# Side-chain changes in an antibody designed against a Nocardiaceae beta-sandwich protein

The starting design is an antibody Fv, a pair of heavy-chain (VH) and light-chain (VL) variable domains. It sits across the loops and neighboring strands of its target, an LtfC/p132/Gp6 beta-sandwich domain-containing protein from Nocardiaceae. Every structure and binding verdict here is computed, not measured.

Target: MKSYGLGWSPHRNHINLYTGADWILERTNPDGIFPPGTSIEIKWENGQTWPGSIDGDTVSWRVESATVALVPDQTEFTIWVRYPNAETSTTDDYPWIIGAARYQK

Starting design: VH: QVQLVQSGAEVKKPGASVKVSCKGSGYTFIYTDMHWVRQAPGQRLEWIGEIDPEDGETKYNQKFKGRVTLTVDISASTAYMELSSLRSEDTAVYYCARGPPPFGPGRNGVIWGQGTLVTVSS VL: DVVMTQSPLSLPVTPGEPASISCRSSQSLDDSDGDRYLNWYLQKPGQSPQLLIYGHSNRASGVPDRFSGSGSGTDFTLKISRVEAEDVGVYYCMQESEDTYTFGQGTKVEIK

The predicted pose of the binder on its target:
């Protein structure tokens, strides 16, 4: 996996999907609890959005197979991390992962 | 709360080796890269290499390949940089730096150690 | 090897005035996806480097909005809209690529 360096940039990767299967992912924040109001979402170029569930220091997805089926092979996505910014009354938005769906088999 | 604490200053003779340690705290050590950067007196910063603590994979600046070894001790949350065949031009402050977490730079972003002066003199 | 060249190398400033630092690379820093891996660091006297700007134009956490970055290709600029006393130190541009990280010579900003 490519490192984020001594600056920061989105990681280039794919999301592996299996026809008929749920999609499950869990990732832990090495810095501890996500700030309150943080959102993490997978935005597919076909208009689908898969919001992540944040619990403390962990973001997770459980996407049911019927919802997975709405995303064709090779559909592009960005996973957005959005932190609240009280100074601007907006969010600080970071494209964490960018890539495409890849159906296995 | 997130910090990197490095080992103390070293004085070495030409031809010797030095091993600098960098202990991370306040975060989960295996989920971020560790980089090493040096700065000779009055000179620019110079990247030495990086290590992924999870699998031990390394990348080195070609200038130092063959003389530098980066390692980690996961149980101690500590990274090490060993530089061999020291020369007077290796006199520098050596920094460790933790790369940003995968969720963007967040509140902590890139964290640097305090630096370790290595002096090479005969 | 990518060579990073900063201008000026010394920049005496009056508090409250703007400052501008130029960074030029020997190769384009744009990747095939249009990302620009150019960062700016500040090293205050006696301190470790701190990240100011990543991805050529994005402020790191806690960096005041008087700092801004811009540029593309081989030419990048850091601007300080209104210099304050705590802004003194050496500013470095830095490129990052797959296998290399290269810093500029540094620009020493000091109050005159």
């Amino acid at each position: 996996m490519k490192s984020y360096g001594l600056g920061w940039s989105p990681h280039r990767n794919h999301i592996n999907l299996y026809t008929g299967a749920d999609w499950i992912l869990e990732r832990t924040n090495p810095d501890g609890i996500f700030p309150p109001g943080t959102s993490i979402e997978i935005k597919w170029e076909n208009g689908q959005t898969w919001p992540g569930s944040i619990d403390g220091d962990t973001v997770s997805w459980r996407v049911e197979s019927a919802t997975v089926a709405l995303v064709p092979d090779q559909t592009e996505f960005t996973i957005w991390v959005r932190y609240p910014n009280a100074e601007t009354s907006t969010t600080d938005d970071y494209p964490w992962i960018i890539g495409a769906a890849r159906y296995q088999k | 709360q997130v910090q990197l604490v490095q080992s103390g200053a070293e004085v070495k003779k030409p031809g010797a080796s030095v091993k600098v340690s960098c202990k991370g705290s306040g975060y989960t050590f295996i989920y971020t890269d560790m980089h090493w950067v040096r700065q000779a007196p009055g000179q620019r910063l110079e990247w030495i290499g990086e290590i992924d603590p999870e699998d031990g994979e390394t990348k080195y600046n070609q200038k130092f390949k063959g003389r530098v070894t980066l390692t980690v001790d996961i149980s101690a949350s500590t990274a090490y940089m060993e530089l061999s065949s020291l020369r007077s031009e290796d006199t520098a402050v050596y920094y460790c730096a933790r790369g940003p977490p995968p969720f963007g730079p967040g509140r902590n972003g890139v964290i640097w150690g305090q630096g370790t002066l290595v002096t090479v003199s005969s | 090897d990518v060579v990073m060249t900063q201008s000026p190398l010394s920049l005496p400033v009056t508090p409250g005035e703007p400052a501008s630092i130029s960074c030029r690379s020997s190769q384009s820093l744009d990747d095939s996806d249009g990302d620009r891996y150019l960062n700016w660091y500040l090293q205050k006297p006696g301190q470790s480097p701190q990240l100011l700007i990543y991805g050529h134009s994005n402020r790191a956490s806690g960096v005041p909005d008087r700092f801004s970055g811009s540029g593309s290709g081989t030419d990048f600029t850091l601007k300080i809209s209104r210099v304050e006393a705590e802004d003194v130190g050496v500013y470095y541009c830095m490129q990052e690529s797959e296998d290399t990280y290269t810093f500029g010579q540094g620009t020493k900003v000091e109050i005159k």

Numbering runs sequentially along each chain, without an antibody numbering scheme. The third heavy-chain binding loop, CDR-H3, places Phe103 in a pocket lined by target Phe34, Ile40, Val59, Val81 and Trp96. Nearby, CDR-H1 rests on target Pro30. Both chains cradle the target's N-terminal stretch from Tyr4 to Ser9, and light-chain Asp33 and Asp35 pair with target Arg12.

1. Light-chain Tyr54, a framework residue, lies against target Trp8 and Tyr94. Would the Y54F mutant be a stronger or a weaker candidate for binding? Neither, as it is predicted to be about equivalent. Phenylalanine keeps both aromatic neighbors and also meets target Gly7, which suggests that the hydroxyl adds little here. The starting design stays.

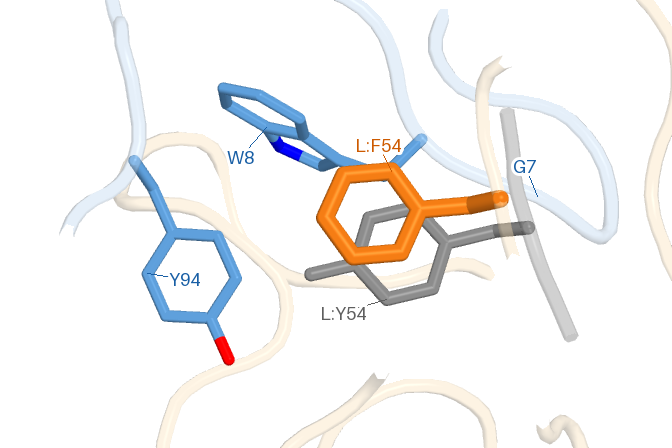
Light-chain Y54F, with the old side chain in gray, the new one in orange, and target Gly7, Trp8 and Tyr94 in blue. Each close-up shows one of several predicted models, with close polar atoms joined by dashes; the description keeps to bonds found in a majority of the models.

2. Heavy-chain Gly99 in CDR-H3 only grazes target Gly5, while light-chain Tyr101 in CDR-L3 rests against it. Suppose someone swapped in heavy-chain G99S + light-chain Y101L: would that be an upgrade? Yes, a predicted upgrade, and this becomes the best design so far. The serine hydrogen-bonds to the backbone of target Tyr4 and Gly5, and both the leucine and heavy-chain Ala97 settle against target Leu6. A small polar group suits exposed backbone and leucine suits a greasy neighbor, so either change could be responsible.

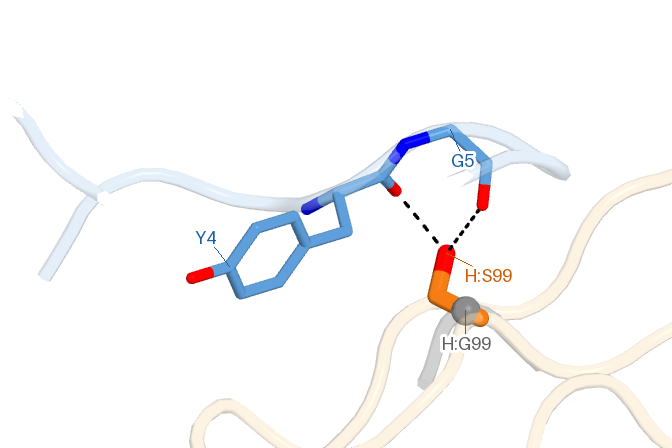
Heavy-chain G99S beside target Tyr4 and Gly5.

3. Heavy-chain Gly104 follows the pocket-filling phenylalanine and brushes target Trp8 and Tyr94. How is binding affected by G104V? Negatively, in the prediction, so glycine stays. The mutant cannot be placed reliably on the target, leaving no contacts to interpret. One possibility is that the loop needs a tight turn here, which glycine permits and branched valine resists.

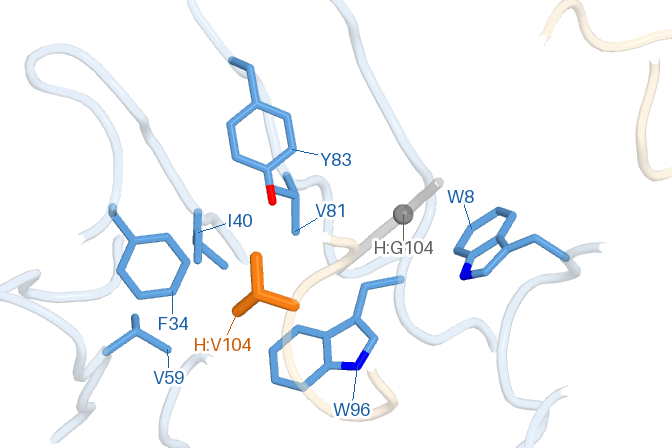
Heavy-chain G104V laid onto the earlier design's pose, with target residues including Trp8, Phe34, Tyr83 and Trp96.

4. Light-chain Leu101 now touches target Leu6. How does L101V change predicted affinity? It probably leaves it unchanged, and leucine is kept. The shorter valine makes no lasting target contact and heavy-chain Ala97 loses target Leu6, while light-chain Glu96 picks up target Gly5. The leucine's own packing therefore looks dispensable.

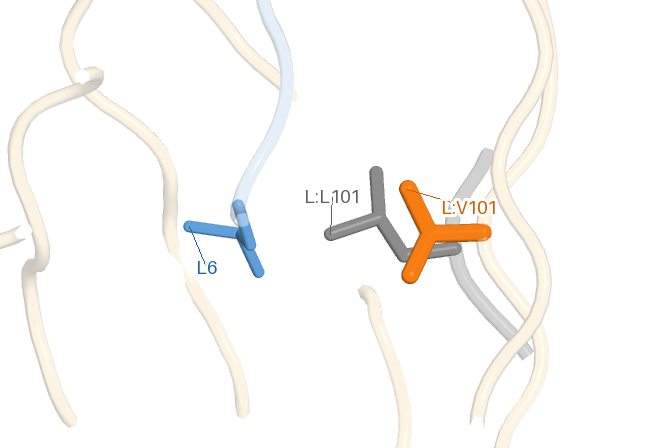
Light-chain L101V with target Leu6.

5. Light-chain Ser61 in CDR-L2 sits just within reach of target Tyr94. Does S61M tend to improve or spoil binding? It seems to do neither in the model, so serine remains. Methionine merely skims target Asp92. Elsewhere, heavy-chain Tyr31 gains target Thr28 and light-chain Tyr54 loses target Tyr94. This position is probably too peripheral for a longer side chain to bury much surface.

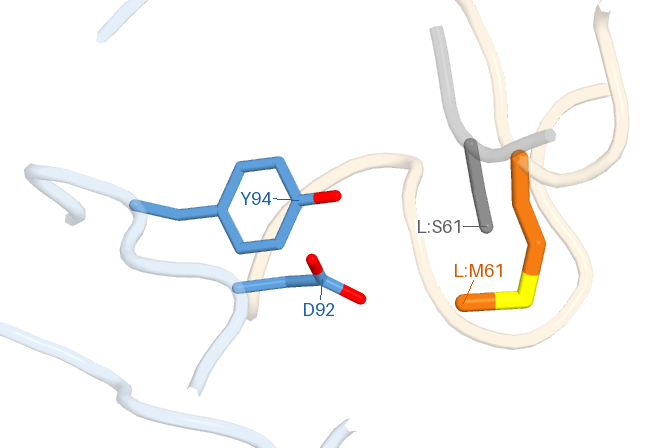
Light-chain S61M near target Asp92 and Tyr94.

6. In CDR-H3, heavy-chain Arg98 forms a salt bridge with target Asp31, and heavy-chain Gly106 lightly touches target Tyr94. Would R98F + G106V make a stronger or a weaker candidate? Far weaker, the prediction says, and both changes are dropped. No trustworthy pose emerges. Phenylalanine cannot replace the charge pairing and valine may strain the loop, but their effects cannot be separated.

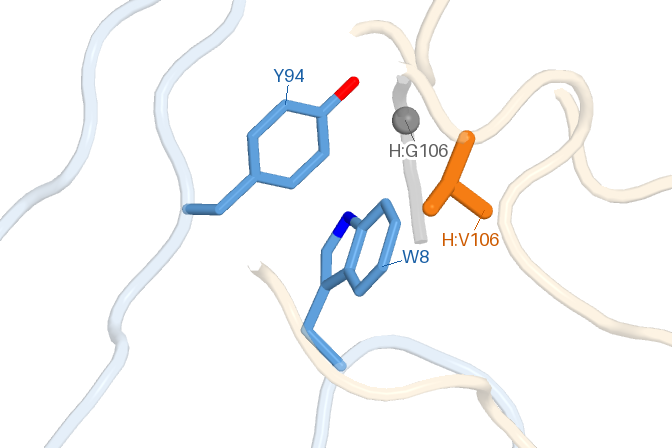
Heavy-chain G106V with target Trp8 and Tyr94.

7. Light-chain Asp35 in CDR-L1 pairs with target Arg12, and light-chain Glu96 in CDR-L3 hydrogen-bonds to the backbone of target Leu6 and Gly7. Would swapping in D35Y + E96D be an upgrade? Yes, it is modeled as one, and both changes carry forward. The tyrosine gives up the salt bridge but bonds to the backbone of target Trp8 and lies along Ser9 and Pro10. The aspartate keeps the bond to target Gly7, and heavy-chain Pro101 gains a backbone hydrogen bond to target Trp8. Together, the changes appear to fit the target's N-terminal stretch more closely.

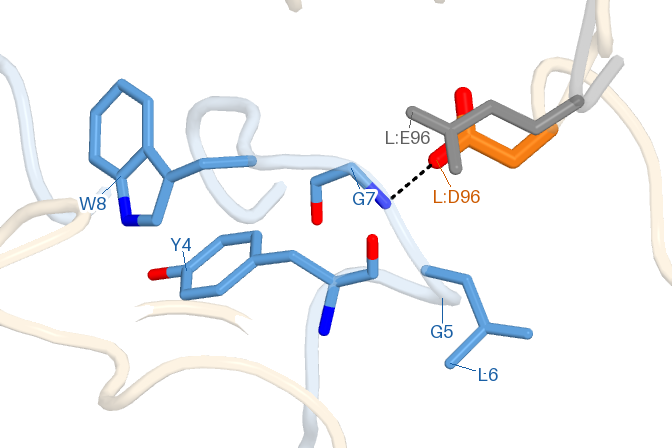
Light-chain E96D alongside the target stretch from Tyr4 to Trp8.

8. Heavy-chain Thr28 in CDR-H1 leans on target Pro30, and their backbones share a hydrogen bond. How is binding affected by T28S? Positively, according to the model, and serine joins the best design so far. It makes the same contacts as threonine despite having one less methyl group, so the contacts do not explain the gain.

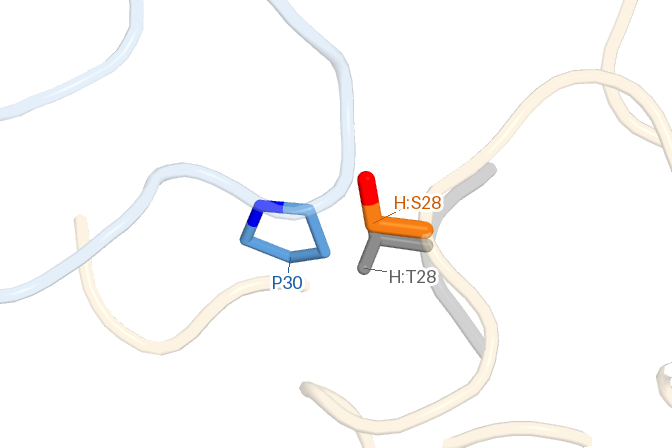
Heavy-chain T28S next to target Pro30.

9. Light-chain Tyr37 in CDR-L1 presses against target Ser9. How does Y37N change predicted affinity? It probably lowers it a great deal, so tyrosine stays. Asparagine hardly reaches that serine. Although some contacts form elsewhere, heavy-chain Tyr27 and Thr32 lose target Pro30, and heavy-chain Tyr31 loses target Thr28. The large ring may help seat the target in a way that serves both chains.

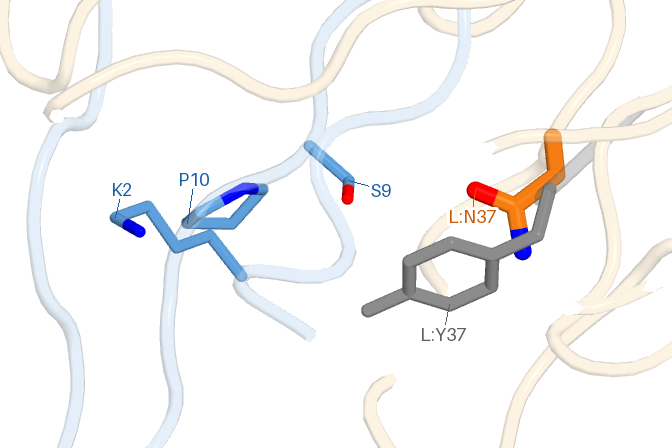
Light-chain Y37N with target Lys2, Ser9 and Pro10.

10. Heavy-chain Tyr31 in CDR-H1 covers target Thr28 and Pro30, while heavy-chain Phe103 fills the hydrophobic pocket and bonds through its backbone to target Tyr83. Does Y31S + F103G tend to improve or spoil binding? It is predicted to spoil it, and the mutant is set aside. Serine holds only target Pro30, and glycine has just glancing contact with target Arg27 and Trp96. The emptied pocket is a plausible cost, though losing the tyrosine may also matter.

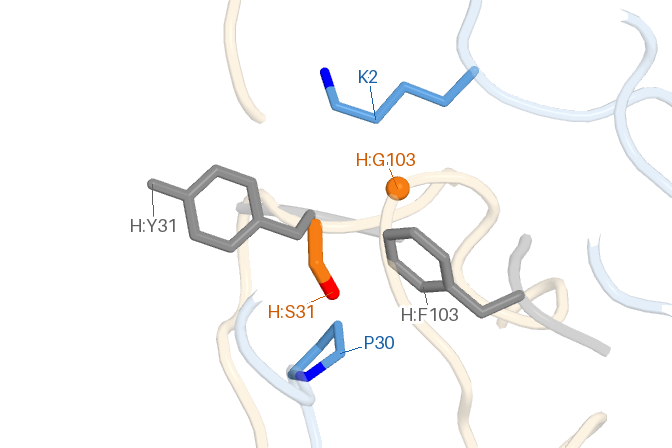
Heavy-chain Y31S + F103G, with the old binder laid onto the new pose and target Lys2 and Pro30 drawn.

11. Heavy-chain Arg107 in CDR-H3 has no persistent target contact in the best design so far. Would R107P be a stronger or a weaker candidate? Stronger, it seems from the model, and the change is kept. Proline makes no persistent contact either, so the interface offers no direct explanation. Its ring restricts the backbone and might hold the loop nearer its bound shape.

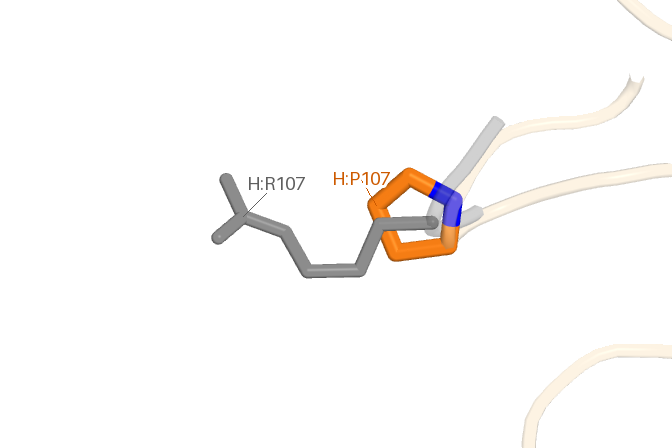
Heavy-chain R107P, with no target residue close enough to be drawn.

12. Heavy-chain Glu50 in CDR-H2 hydrogen-bonds to target Ser3, and heavy-chain Pro100 in CDR-H3 nestles against target Gly7 and Trp8. Suppose someone swapped in E50Y + P100N: would that be an upgrade? No, it is a large predicted downgrade, and neither change is kept. Tyrosine touches target Ser3, while asparagine bonds to the backbone of target Gly7 and still meets Trp8. However, heavy-chain Ser99 loses its bonds to target Tyr4 and Gly5. Added bulk, a looser loop or both may disturb that arrangement.

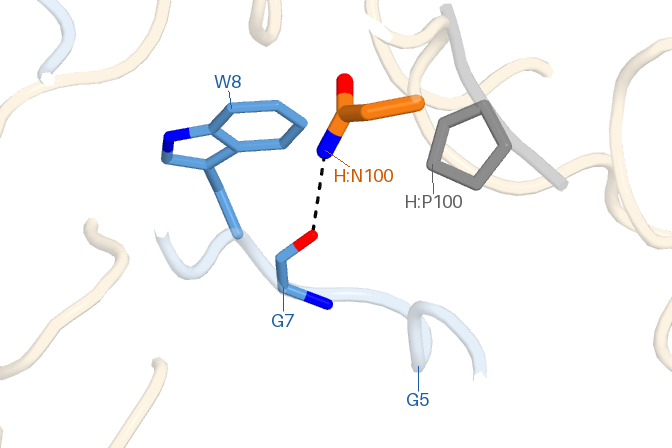
Heavy-chain P100N near target Gly5, Gly7 and Trp8.

13. Heavy-chain Lys59 in CDR-H2 bonds to the backbone of target Met1. Heavy-chain Pro101 in CDR-H3 lies against target Pro30 and Asp31, with a backbone bond to Trp8. How is binding affected by K59Q + P101K? Very negatively, by prediction, so the pair is discarded. Glutamine has no stable hold on the target. The new lysine gains a salt bridge with target Asp31, but the Trp8 bond disappears, as does some CDR-H1 packing. The new charge pair apparently cannot offset these losses.

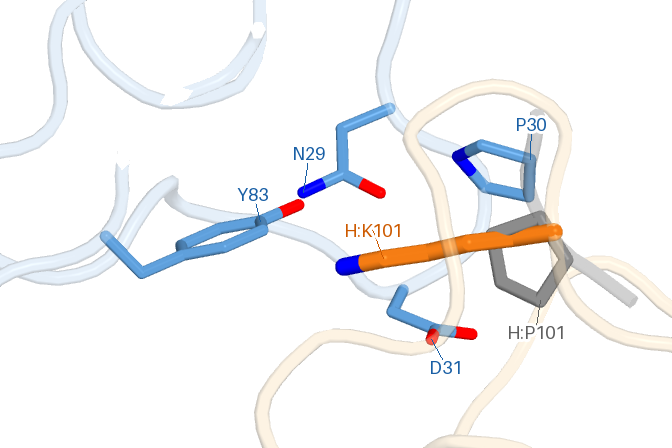
Heavy-chain P101K with target Asn29, Pro30, Asp31 and Tyr83.

14. Heavy-chain Ser99 bonds to the backbone of target Tyr4 and Gly5, and heavy-chain Phe103 reaches deep into the pocket. How does S99M + F103M change predicted affinity? It probably lowers it, and the best design so far stands. Heavy-chain Met99 touches target Tyr4 without those hydrogen bonds. Heavy-chain Met103 retains target Asn29, Pro30, Tyr83 and Trp96 but misses Phe34, Ile40, Val59 and Val81. Methionine has neither a hydroxyl nor a broad ring, and either absence could contribute.

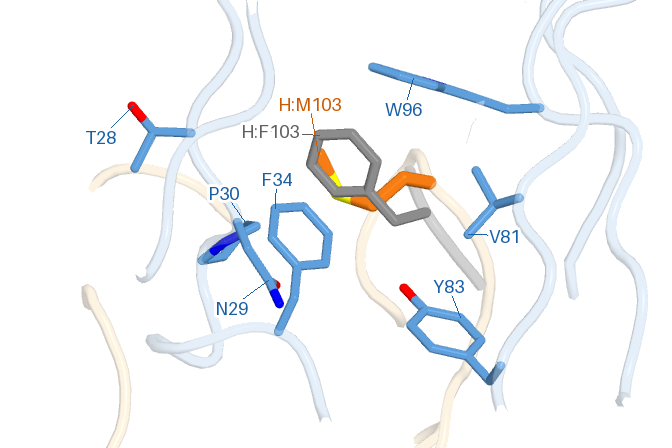
Heavy-chain F103M among target residues including Pro30, Phe34, Val81, Tyr83 and Trp96.

15. Light-chain Asp96 bonds to the backbone of target Gly7, rests on target Gly5 and uses its own backbone to bond to target Lys2. Does D96A tend to improve or spoil binding? It is expected to spoil it badly, so aspartate stays. Alanine keeps none of these contacts, and CDR-H1 loses packing on target Thr28 and Pro30. A methyl group cannot accept a hydrogen bond, which likely leaves the target's glycine-rich stretch poorly anchored.

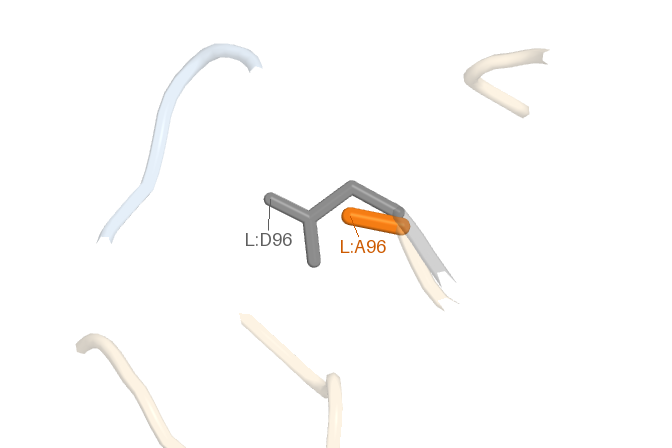
Light-chain D96A, with the old binder laid onto the new pose and no target residue near enough to be drawn.

16. Light-chain Asp96 again starts out touching target Lys2, Gly5 and Gly7. Would D96E be a stronger or a weaker candidate? Neither, as the two are modeled as roughly equivalent, and aspartate is retained. Glutamate bonds to the backbone of target Leu6 and Gly7, so a carboxylate of either length seems to serve. Because this undoes half of mutant 7 without an evident cost, light-chain D35Y is the likelier source of that gain.

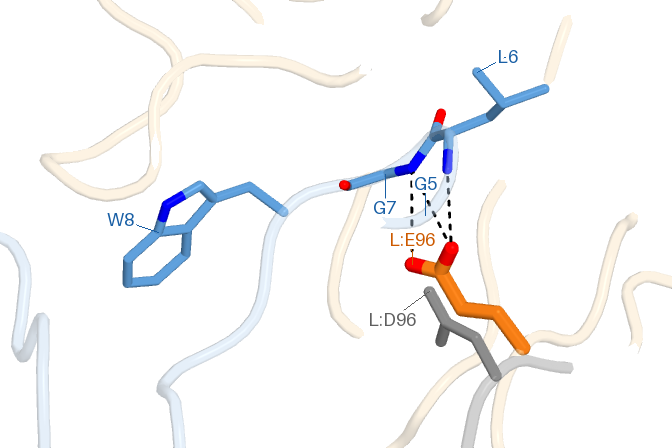
Light-chain D96E beside target Gly5, Leu6, Gly7 and Trp8.

17. Heavy-chain Pro105 in CDR-H3 sits against target Trp8 and Tyr94. Would swapping in P105A be an upgrade? No, the model gives a steep downgrade, and proline remains. Alanine keeps target Tyr94 and adds a backbone hydrogen bond to it, but loses Trp8, while CDR-H1 sheds contacts with target Thr28 and Pro30. Proline probably contributes both loop stiffness and a ring that fits well against aromatic side chains.

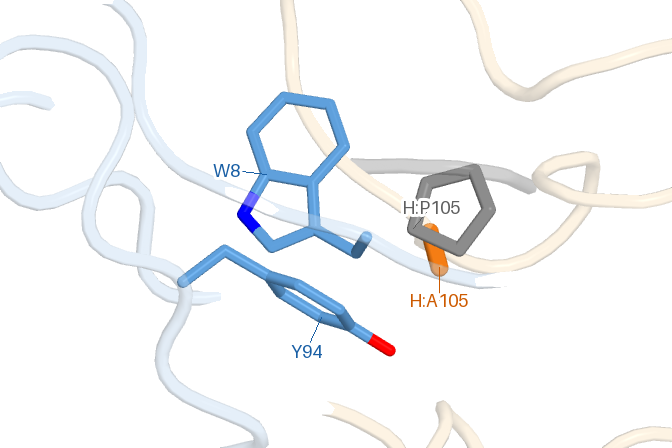
Heavy-chain P105A with target Trp8 and Tyr94.

The best design overall is mutant 11, which carries heavy-chain T28S + G99S + R107P and light-chain D35Y + E96D + Y101L. It is predicted to bind far better than the starting design, and its interface is modeled with confidence.

Final design: VH: QVQLVQSGAEVKKPGASVKVSCKGSGYSFIYTDMHWVRQAPGQRLEWIGEIDPEDGETKYNQKFKGRVTLTVDISASTAYMELSSLRSEDTAVYYCARSPPPFGPGPNGVIWGQGTLVTVSS VL: DVVMTQSPLSLPVTPGEPASISCRSSQSLDDSDGYRYLNWYLQKPGQSPQLLIYGHSNRASGVPDRFSGSGSGTDFTLKISRVEAEDVGVYYCMQDSEDTLTFGQGTKVEIK

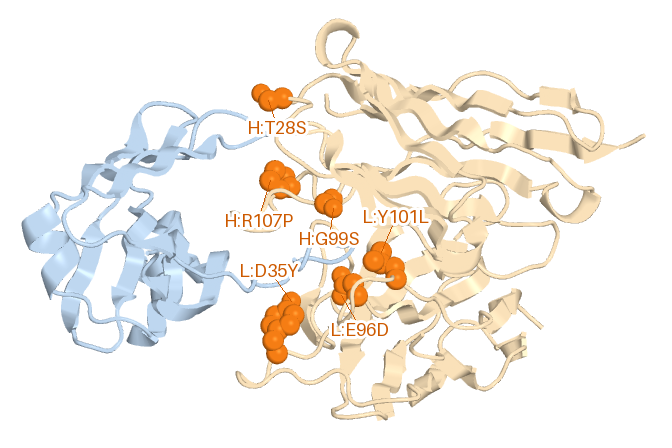
The whole final complex, with the target in pale blue, the binder in pale orange and side chains that differ from the start as orange spheres.

So what does this target want from a binder? The predictions favor a CDR-H3 that puts an aromatic ring, heavy-chain Phe103, into the hydrophobic pocket. Around it, they favor glycine at heavy-chain position 104 and proline at 105 and 107, probably in part for loop shape. Heavy-chain Arg98, opposite target Asp31, and heavy-chain Pro100 and Pro101 also look worth keeping, although they, like Phe103, are only ever changed alongside another residue. Beside target Pro30, serine is preferred to threonine at heavy-chain position 28.

Along the target's N-terminal stretch, the favored designs offer hydrogen bonds to exposed backbone, with packing alongside. That means an acidic side chain at light-chain position 96, tyrosines at light-chain positions 35 and 37 and, less certainly, serine at heavy-chain position 99. The substitutions at light-chain positions 54 and 61 make little predicted difference, as does valine for leucine at light-chain position 101.

The predictions argue against putting valine in place of heavy-chain Gly104, replacing the CDR-H3 prolines, shrinking the aromatic side chains at the interface, or removing the carboxylate at light-chain position 96. A new hydrogen bond or salt bridge is no assurance of better predicted binding when existing contacts are lost along the way.